# Fitting a minibinder to an iron(III) transport protein

How can a small protein grip a surface where exposed hydrocarbon lies beside charges, hydroxyls and tyrosine rings? Each polar group it covers gives up water and needs a new partner. That is the problem posed by this site on the iron(III) transport system substrate-binding protein from Betaproteobacteria. All structures and binding effects here are computed, and none is measured.

Target: MNRSLGKWLLGLGATLCLGLPAVSQAQEPSNTDRQALVTAAQNEGSLVWYTSLTQNDSAKLIKDFEQKYGVKVTSWRSGDDNVLQRVMAESKGGAHKADLVQIQIQNMEALSREKLLQRMDLPVLNDLIPGAYPKHKEWAVAQITMFVLAYNTRLLDKQDLPKTYNDLLDPKWKGKLGVESTDYDWFQVVVQSLGGEAGLDLFRQIKQHNDASVRTGHSLLANLVVAGEVPLALNVYQYKAVQLKRSGAPLDWVILPPALAYATAAGVMRDAPHPNAARLFYEYLLGEGQEIMASLDNIPSNIKVASPLQRDDIRFIDVDEALDERDRLEKQFDDIFVRG

Starting binder, 94 residues: EIEIYRRKDEDGEVSALIVRFGGYVLILAPEEDNGDPDIKIVYFKKGKLIFEHKIPVSDEEEFERIFKKLIKAIDSNPENAKFFLELLKELEEE

Structure prediction before any mutation:
Amino acid sequence: MNRSLGKWLLGLGATLCLGLPAVSQAQEPSNTDRQALVTAAQNEGSLVWYTSLTQNDSAKLIKDFEQKYGVKVTSWRSGDDNVLQRVMAESKGGAHKADLVQIQIQNMEALSREKLLQRMDLPVLNDLIPGAYPKHKEWAVAQITMFVLAYNTRLLDKQDLPKTYNDLLDPKWKGKLGVESTDYDWFQVVVQSLGGEAGLDLFRQIKQHNDASVRTGHSLLANLVVAGEVPLALNVYQYKAVQLKRSGAPLDWVILPPALAYATAAGVMRDAPHPNAARLFYEYLLGEGQEIMASLDNIPSNIKVASPLQRDDIRFIDVDEALDERDRLEKQFDDIFVRG
Amino acid sequence: EIEIYRRKDEDGEVSALIVRFGGYVLILAPEEDNGDPDIKIVYFKKGKLIFEHKIPVSDEEEFERIFKKLIKAIDSNPENAKFFLELLKELEEE
């Protein structure tokens, strides 16, 4: 005979082979056909993006993406903390409106800790600069701008600028300094680079001897530099300074070590209503969209995109410290600049 | 006499004004850098903040419409900046 039994054994071998290839292909995001992803996203038709990007920047990214892929992007824009709060509130209420979020990296880590993001282990991550994503891969940096010292070029020459933070003790700086009031994570990194308590003591002395104008709003602080009311600001965004200088404003900038970045990261919601559109846009933001970010005077997170602002010493904040120590860091800043 | 800096957006439209007159500085600009949009009106005298007003907008279209009208009025006639500065000085004296 014949064997029905031999057919069953071959069937078992075939079943085992079929099971292994199918399971492996279904689990590998990098094995997804690019065209199949685009088609699936187009069938979903749209996605919802919550972001802290400016209206100008987000509109340019949306227009380019919609033109390339025919998938509509509806955005809601607010500040980093407000976007975080809305996502948290909607998720607690059982609402799953956002497909993808892009806000500051510590706020993205807060979403990851709440299990609201999904892991996106995609080939595009290999194109990103060092430190652009954590080991869990639930978010990746899509916007980078440096914190810079901005100065008024009608009032100051470049050779007169501080070369170290210790130089801010010089009495010539009395009444000439400005600080944006919300960057306590930037301040922590600067302070730690100066030896922790020794760095705090330095800034207490700078504030005591020379004062500092404390303003809320990075755009306001940069415009005060342009107006000459703040000859030297310590924490301006580089993209703002570049744009103001290009427009003919009497402003320029320098970076004192450490070269610290403000960065936003993109992440796909675990319960994204339009998962294929969300993934397509996520890949776009980390890839094709980086050309647009560079054209808007940001530093691209993707090494394949050229920028005159690119540098190899970019430092990101410690997201865990920024989250776990927020009240202490805010008090530390406020005690020196607001109450001191 | 009066010194005006006009920031232009990428479409060439005036998006912010900084006006200096007689030791005063007026800044009329949106604040939208990673925060909620509003219109900042700040007025300095000899390095001292005299007046700061924040006009929150509930609708981005309304915010843009109001801001563009204000910019156009000041930009079309520099004397509108002087009238606004004189009004702010009167508010300071109260």

Each design makes one or more swaps in the reference, the best binder so far. Residues belong to the binder unless marked as the target's.

## The loop after strand 3 and its surroundings

Design 1. Does Y24->K + E32->N + G35->K favour or disfavour binding?

Result: It disfavours predicted binding. In the loop, K35 forms salt bridges with target D183 and D185, but position 35 and its neighbour 32 lose their backbone hydrogen bonds to target R77. E31 also loses bonds to the backbone of target H218 and S219. The new charge pairs may cost the loop its seating. Position 24 makes no steady contact either way.

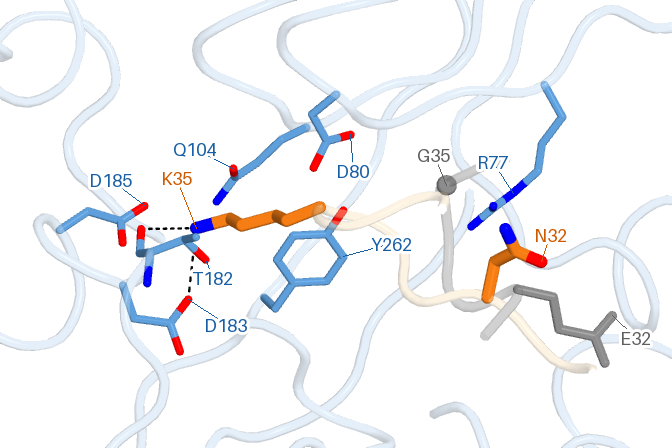
G35->K and E32->N near target R77, D183 and D185, the old binder laid onto the new pose, with old side chains gray, new ones orange and target residues blue. Throughout, dashed lines are the polar contacts of just the one model drawn; the text follows the consensus of the predictions, so the two can differ.

Design 2. Is R7->Y + P30->K + N34->Q worse at binding than the reference?

Result: No, it is predicted to be far better, and becomes the reference. On strand 1, R7 sits close to the like charge of target K240, whereas Y7 rests against target V226 and A249. Trading repulsion for nonpolar contact plausibly helps, though no swap is tested alone. Q34 retains only the hydrogen bond to target Y237, and position 30 still just grazes target S219.

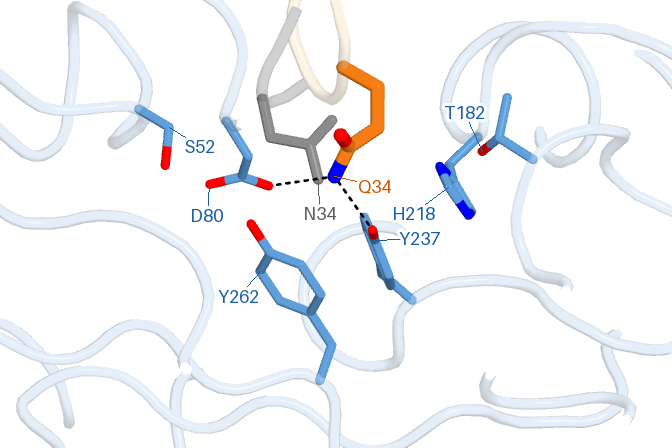
N34->Q beside target H218, Y237 and Y262.

Design 3. True or false: K8->E + E31->D + D33->M changes binding very little.

Result: False; predicted binding deteriorates. E31, on strand 3, hydrogen-bonds to the backbone at target S219 and L220, where a helix begins and free amide groups suit a carboxylate. The shorter D31 apparently cannot reach. M33 trades hydrogen bonds for packing among target Y237, Y239 and Y262, while E8 loses a backbone bond to target S247.

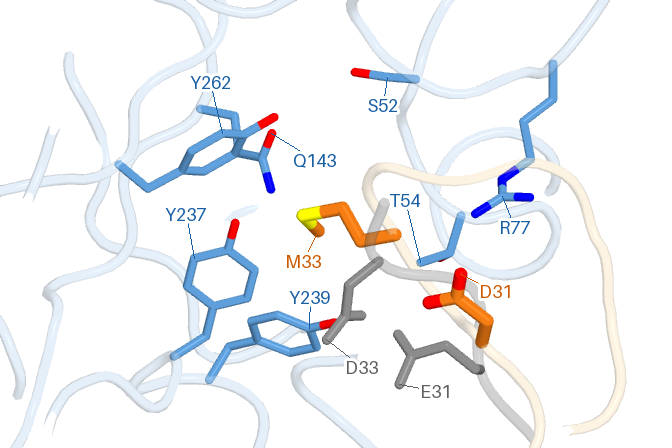
D33->M and E31->D among target R77, Y237, Y239 and Y262.

Design 4. Does E32->T + D33->E + E52->K favour or disfavour binding?

Result: It strongly disfavours binding in the prediction. T32 loses the backbone bond to target R77. The longer E33 bonds to target H218 in place of S219 and Y239. On strand 5, K52 gives up a salt bridge with target R215. Any of these changes could contribute.

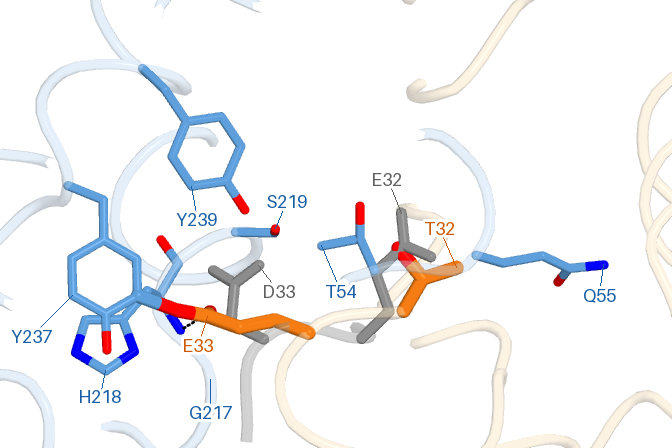
D33->E and E32->T near target T54, H218, S219 and Y239.

Design 5. Is D33->H worse at binding than the reference?

Result: No, it is predicted to be about equivalent, and D33 stays. Histidine drops the hydrogen bonds to target S219 and Y239 and lies against target Y237 and Y262. Ring packing may compensate, so those bonds appear replaceable.

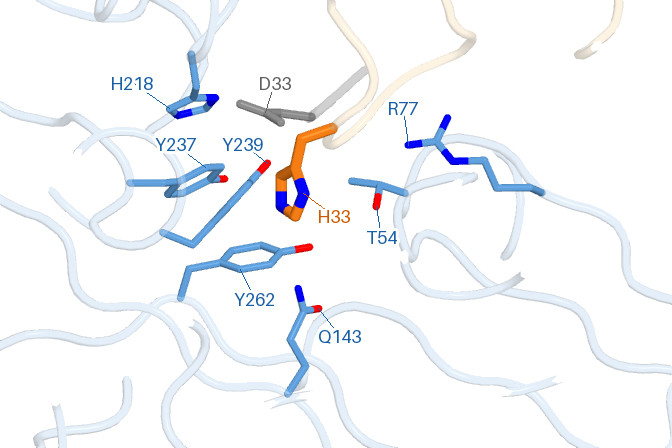
D33->H beside target Y237, Y239 and Y262.

## Strand 5 and the first hairpin

Design 6. True or false: E10->S + I27->M + E52->K changes binding very little.

Result: False; modelled binding weakens. At the hairpin turn, S10 exchanges a salt bridge with target R246 for a hydrogen bond to target N56. On strand 3, M27 keeps target L224 but shifts from target A227 to N223. K52 puts a positive charge beside target R215, a plausible penalty.

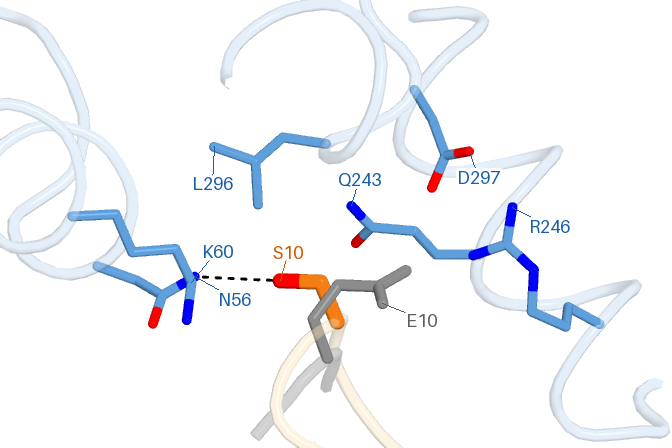
E10->S near target N56, Q243 and R246.

Design 7. Does E52->L favour or disfavour binding?

Result: It does neither in the prediction, so E52 stays. Leucine abandons the salt bridge and only brushes target R215 and L220, and K40 loses its bond to the backbone of target T216. The salt bridge seems to add little, perhaps because water competes for both charges.

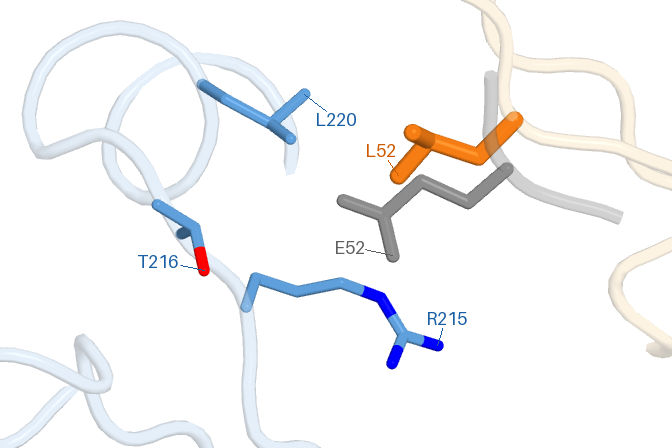
E52->L near target R215, T216 and L220.

Design 8. Is E52->R worse at binding than the reference?

Result: Yes, it is predicted to be far worse. Arginine loses the same salt bridge and K40 bond as leucine, but also brings a like charge close to target R215. Repulsion is therefore the likely difference, and it may also count against the two K52 designs.

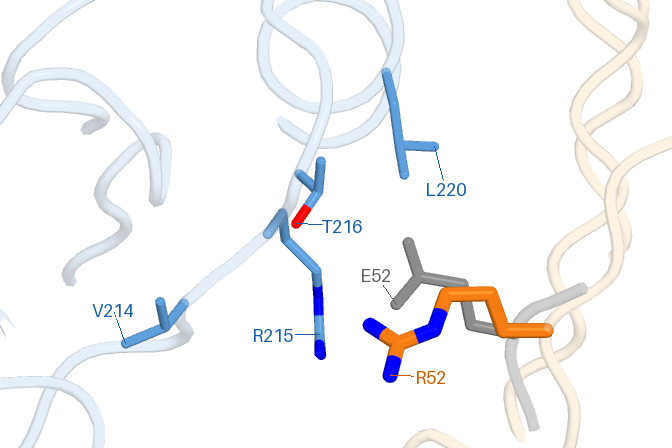
E52->R near target R215 and T216.

## Around target R77

Design 9. True or false: K8->R + E32->M + D33->S changes binding very little.

Result: False; computed binding falls sharply. R8 and M32 preserve their backbone bonds to target S247 and R77, though M32 no longer packs against target T54. Little S33 hardly reaches target Y237 and Y239. Unlike histidine, it offers no packing in return for the lost hydrogen bonds, which may explain the drop.

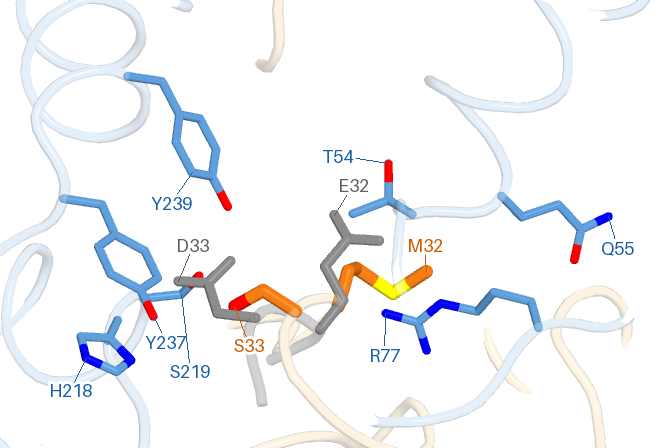
D33->S and E32->M near target T54, R77, Y237 and Y239.

Design 10. Does E60->D favour or disfavour binding?

Result: It favours predicted binding, and D60 joins the reference. This helix position keeps its contact with target Q55 and gains a salt bridge with target R77. The shorter side chain may place the carboxylate better, although the hairpin also gains contacts, including a hydrogen bond from E10 to target Q243.

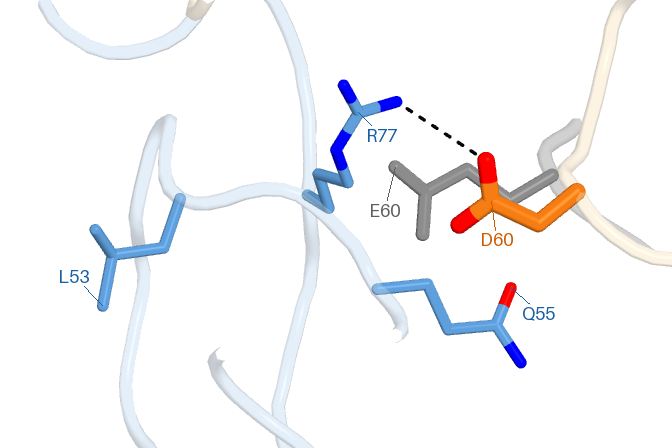
E60->D beside target Q55 and R77.

## The sheet face and adjoining loop

Design 11. Is K8->R + E31->F + G47->A worse at binding than the reference?

Result: Yes, far worse by prediction. F31 rests on target S219 and L220, but its ring cannot accept the hydrogen bonds that glutamate takes from the backbone of target H218, S219 and L220. Leaving those amides unpartnered is probably costly. R8 also loses the bond to target S247, and A47, in a loop, makes no steady contact.

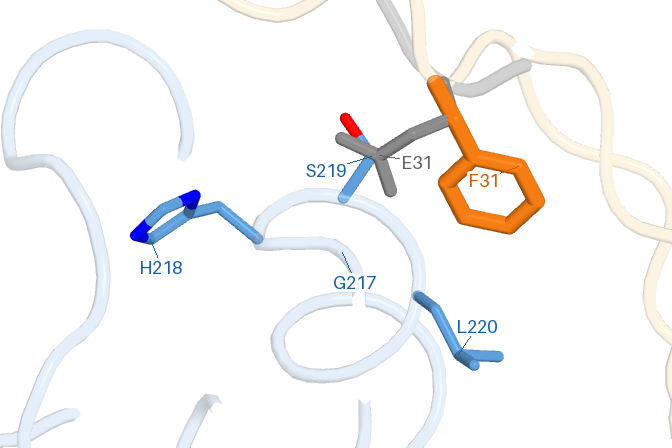
E31->F against target H218, S219 and L220.

Design 12. True or false: I18->V + P37->K + L49->I changes binding very little.

Result: False; expected binding deteriorates greatly. On strand 2, the smaller V18 keeps target A227 but loses V226. K37 replaces a rigid loop proline with a positive charge near target R77, and D33 loses its bonds to target S219 and Y239. I49 gains packing against target R215, apparently too little to compensate.

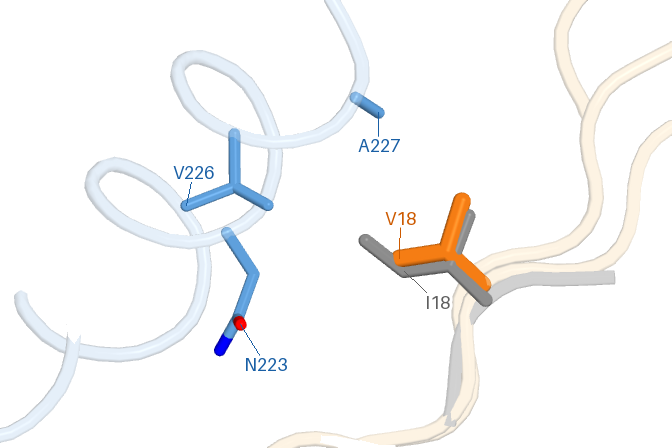
I18->V beside target V226 and A227.

Design 13. Does D33->K + Q34->R + D36->E favour or disfavour binding?

Result: It heavily disfavours modelled binding. R34 forms salt bridges with target D183 and D185, and K33 bonds to target Q143 instead of S219 and Y239. E36 keeps target S78 and N82 but loses the backbone of target G79. The contacts alone do not explain so large a drop; confining two long cations may cost more than their new bonds return.

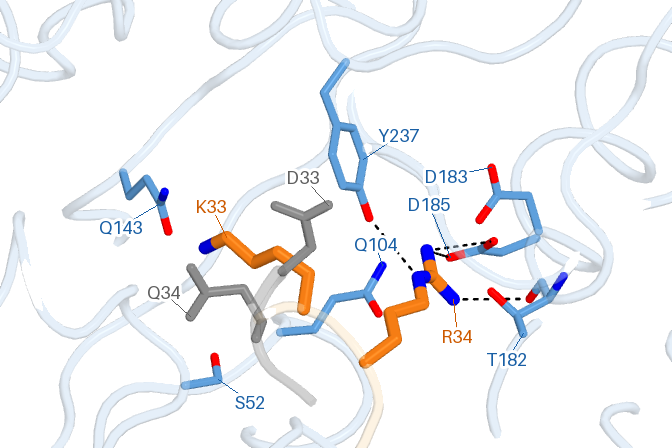
Q34->R and D33->K near target Q143, D183, D185 and Y237, the old binder laid onto the new pose.

## The hairpin turn and the strands nearby

Design 14. Is E10->D worse at binding than the reference?

Result: No, the two are predicted to be about equal, and E10 stays. Both acids hydrogen-bond to target Q243. D10 loses target N56 and L296 but gains a salt bridge with target R246, and its like-charged neighbour becomes target D297 instead of D57. These changes seem to cancel.

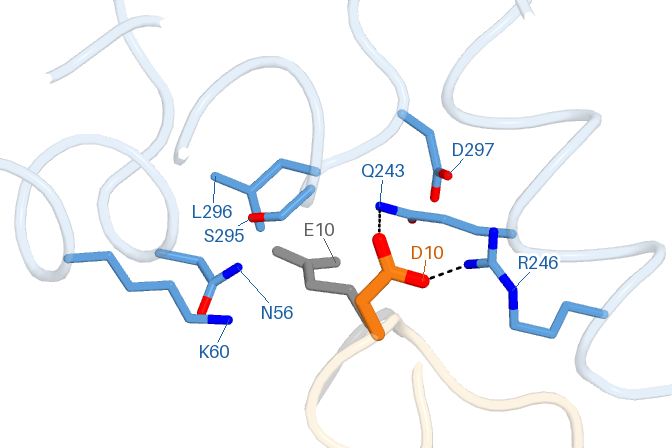
E10->D among target N56, Q243, R246 and D297.

Design 15. True or false: E10->P + A29->V + E32->N changes binding very little.

Result: False; predicted binding improves, and all three swaps enter the reference. On strand 3, A29 scarcely meets target N223, whereas V29 packs against target S219, L220 and N223. P10 keeps contact with target Q243, removes an acid near target D57 and may stiffen the turn. N32 loses the backbone bond to target R77, while D33 gains a salt bridge with target K240. The credit cannot be divided.

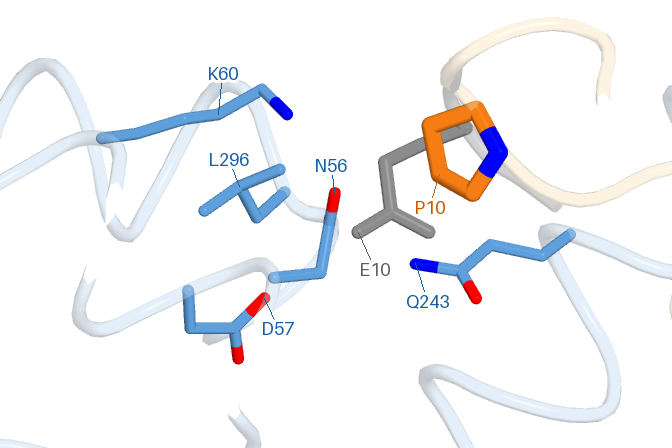
E10->P near target D57 and Q243.

Design 16. Does P10->R + E52->P + D60->E favour or disfavour binding?

Result: It is predicted to disfavour binding. R10 bonds to the backbone of target S295 but approaches the like charge of target R246. P52 loses the salt bridge with target R215 and, lacking an amide hydrogen, may disturb its strand. Here E60 pairs with target R77 while the reference's D60 does not, so that bridge is a doubtful explanation for aspartate's earlier advantage.

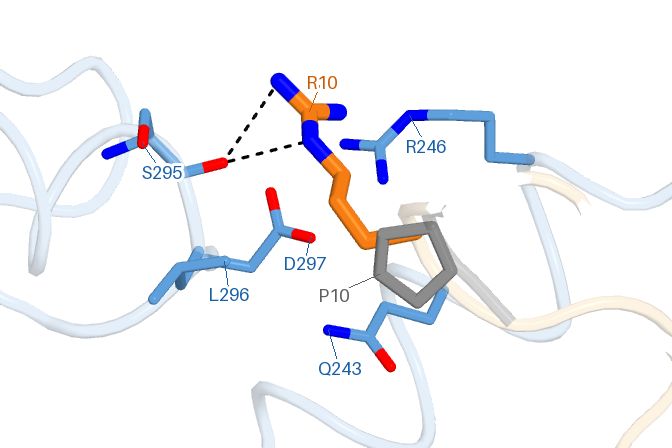
P10->R near target Q243, R246 and S295.

Design 17. Is V29->Y + D36->T + G47->H worse at binding than the reference?

Result: Yes, it is computed to be much worse. Y29 touches the same target residues as valine, and its bulk may displace E31, which loses its bonds to the backbone of target H218 and S219. T36 gives up hydrogen bonds to target S78, G79 and N82. H47 gains one to target E229, seemingly a poor exchange.

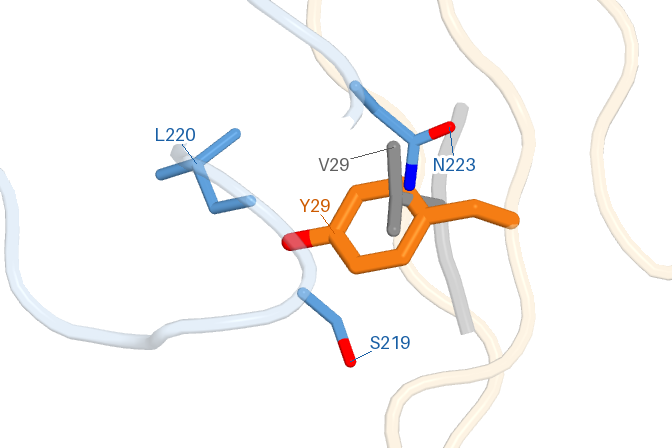
V29->Y against target S219, L220 and N223.

## The whole interface

Design 15 is the best overall, with a confidently modelled interface and far better predicted binding than the start. It carries R7->Y + E10->P + A29->V + P30->K + E32->N + N34->Q + E60->D.

Final binder: EIEIYRYKDPDGEVSALIVRFGGYVLILVKENDQGDPDIKIVYFKKGKLIFEHKIPVSDDEEFERIFKKLIKAIDSNPENAKFFLELLKELEEE

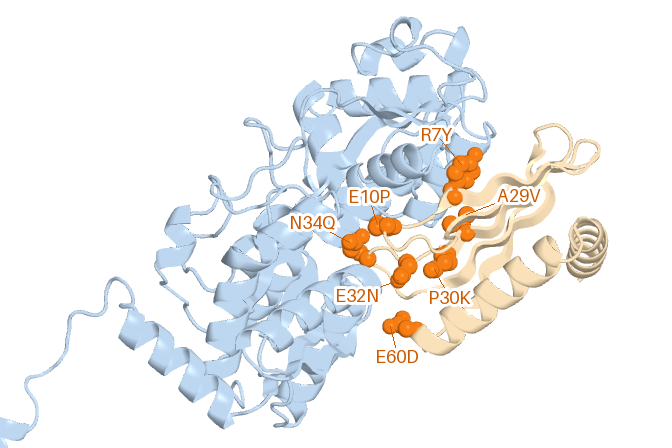
The final complex, target pale blue and binder pale orange, with side chains that differ from the start as orange spheres.

The predictions favour a nonpolar sheet face over the target helix bearing L220, L224, V226 and A227: aromatic Y7, branched I18, I27, V29 and V42, and F44. Beside it, they favour glutamate at 31 for the helix's free backbone amides and aspartate at 36 for target S78, G79 and N82. These preferences are inferred from retained contacts and combined swaps.

Single swaps give firmer guidance. Position 33 accepts aspartate or histidine against the target's tyrosines, 52 accepts glutamate or leucine, and 60 prefers aspartate to glutamate. Position 10 takes either acid, with proline in the best design.

The predictions argue most clearly against a positive charge facing target R215. More tentatively, they discourage cations near target R77, K240 and R246, a bulky ring at 29, shrinking 18 or 33, and stretching long basic side chains from the loop toward target D183 and D185.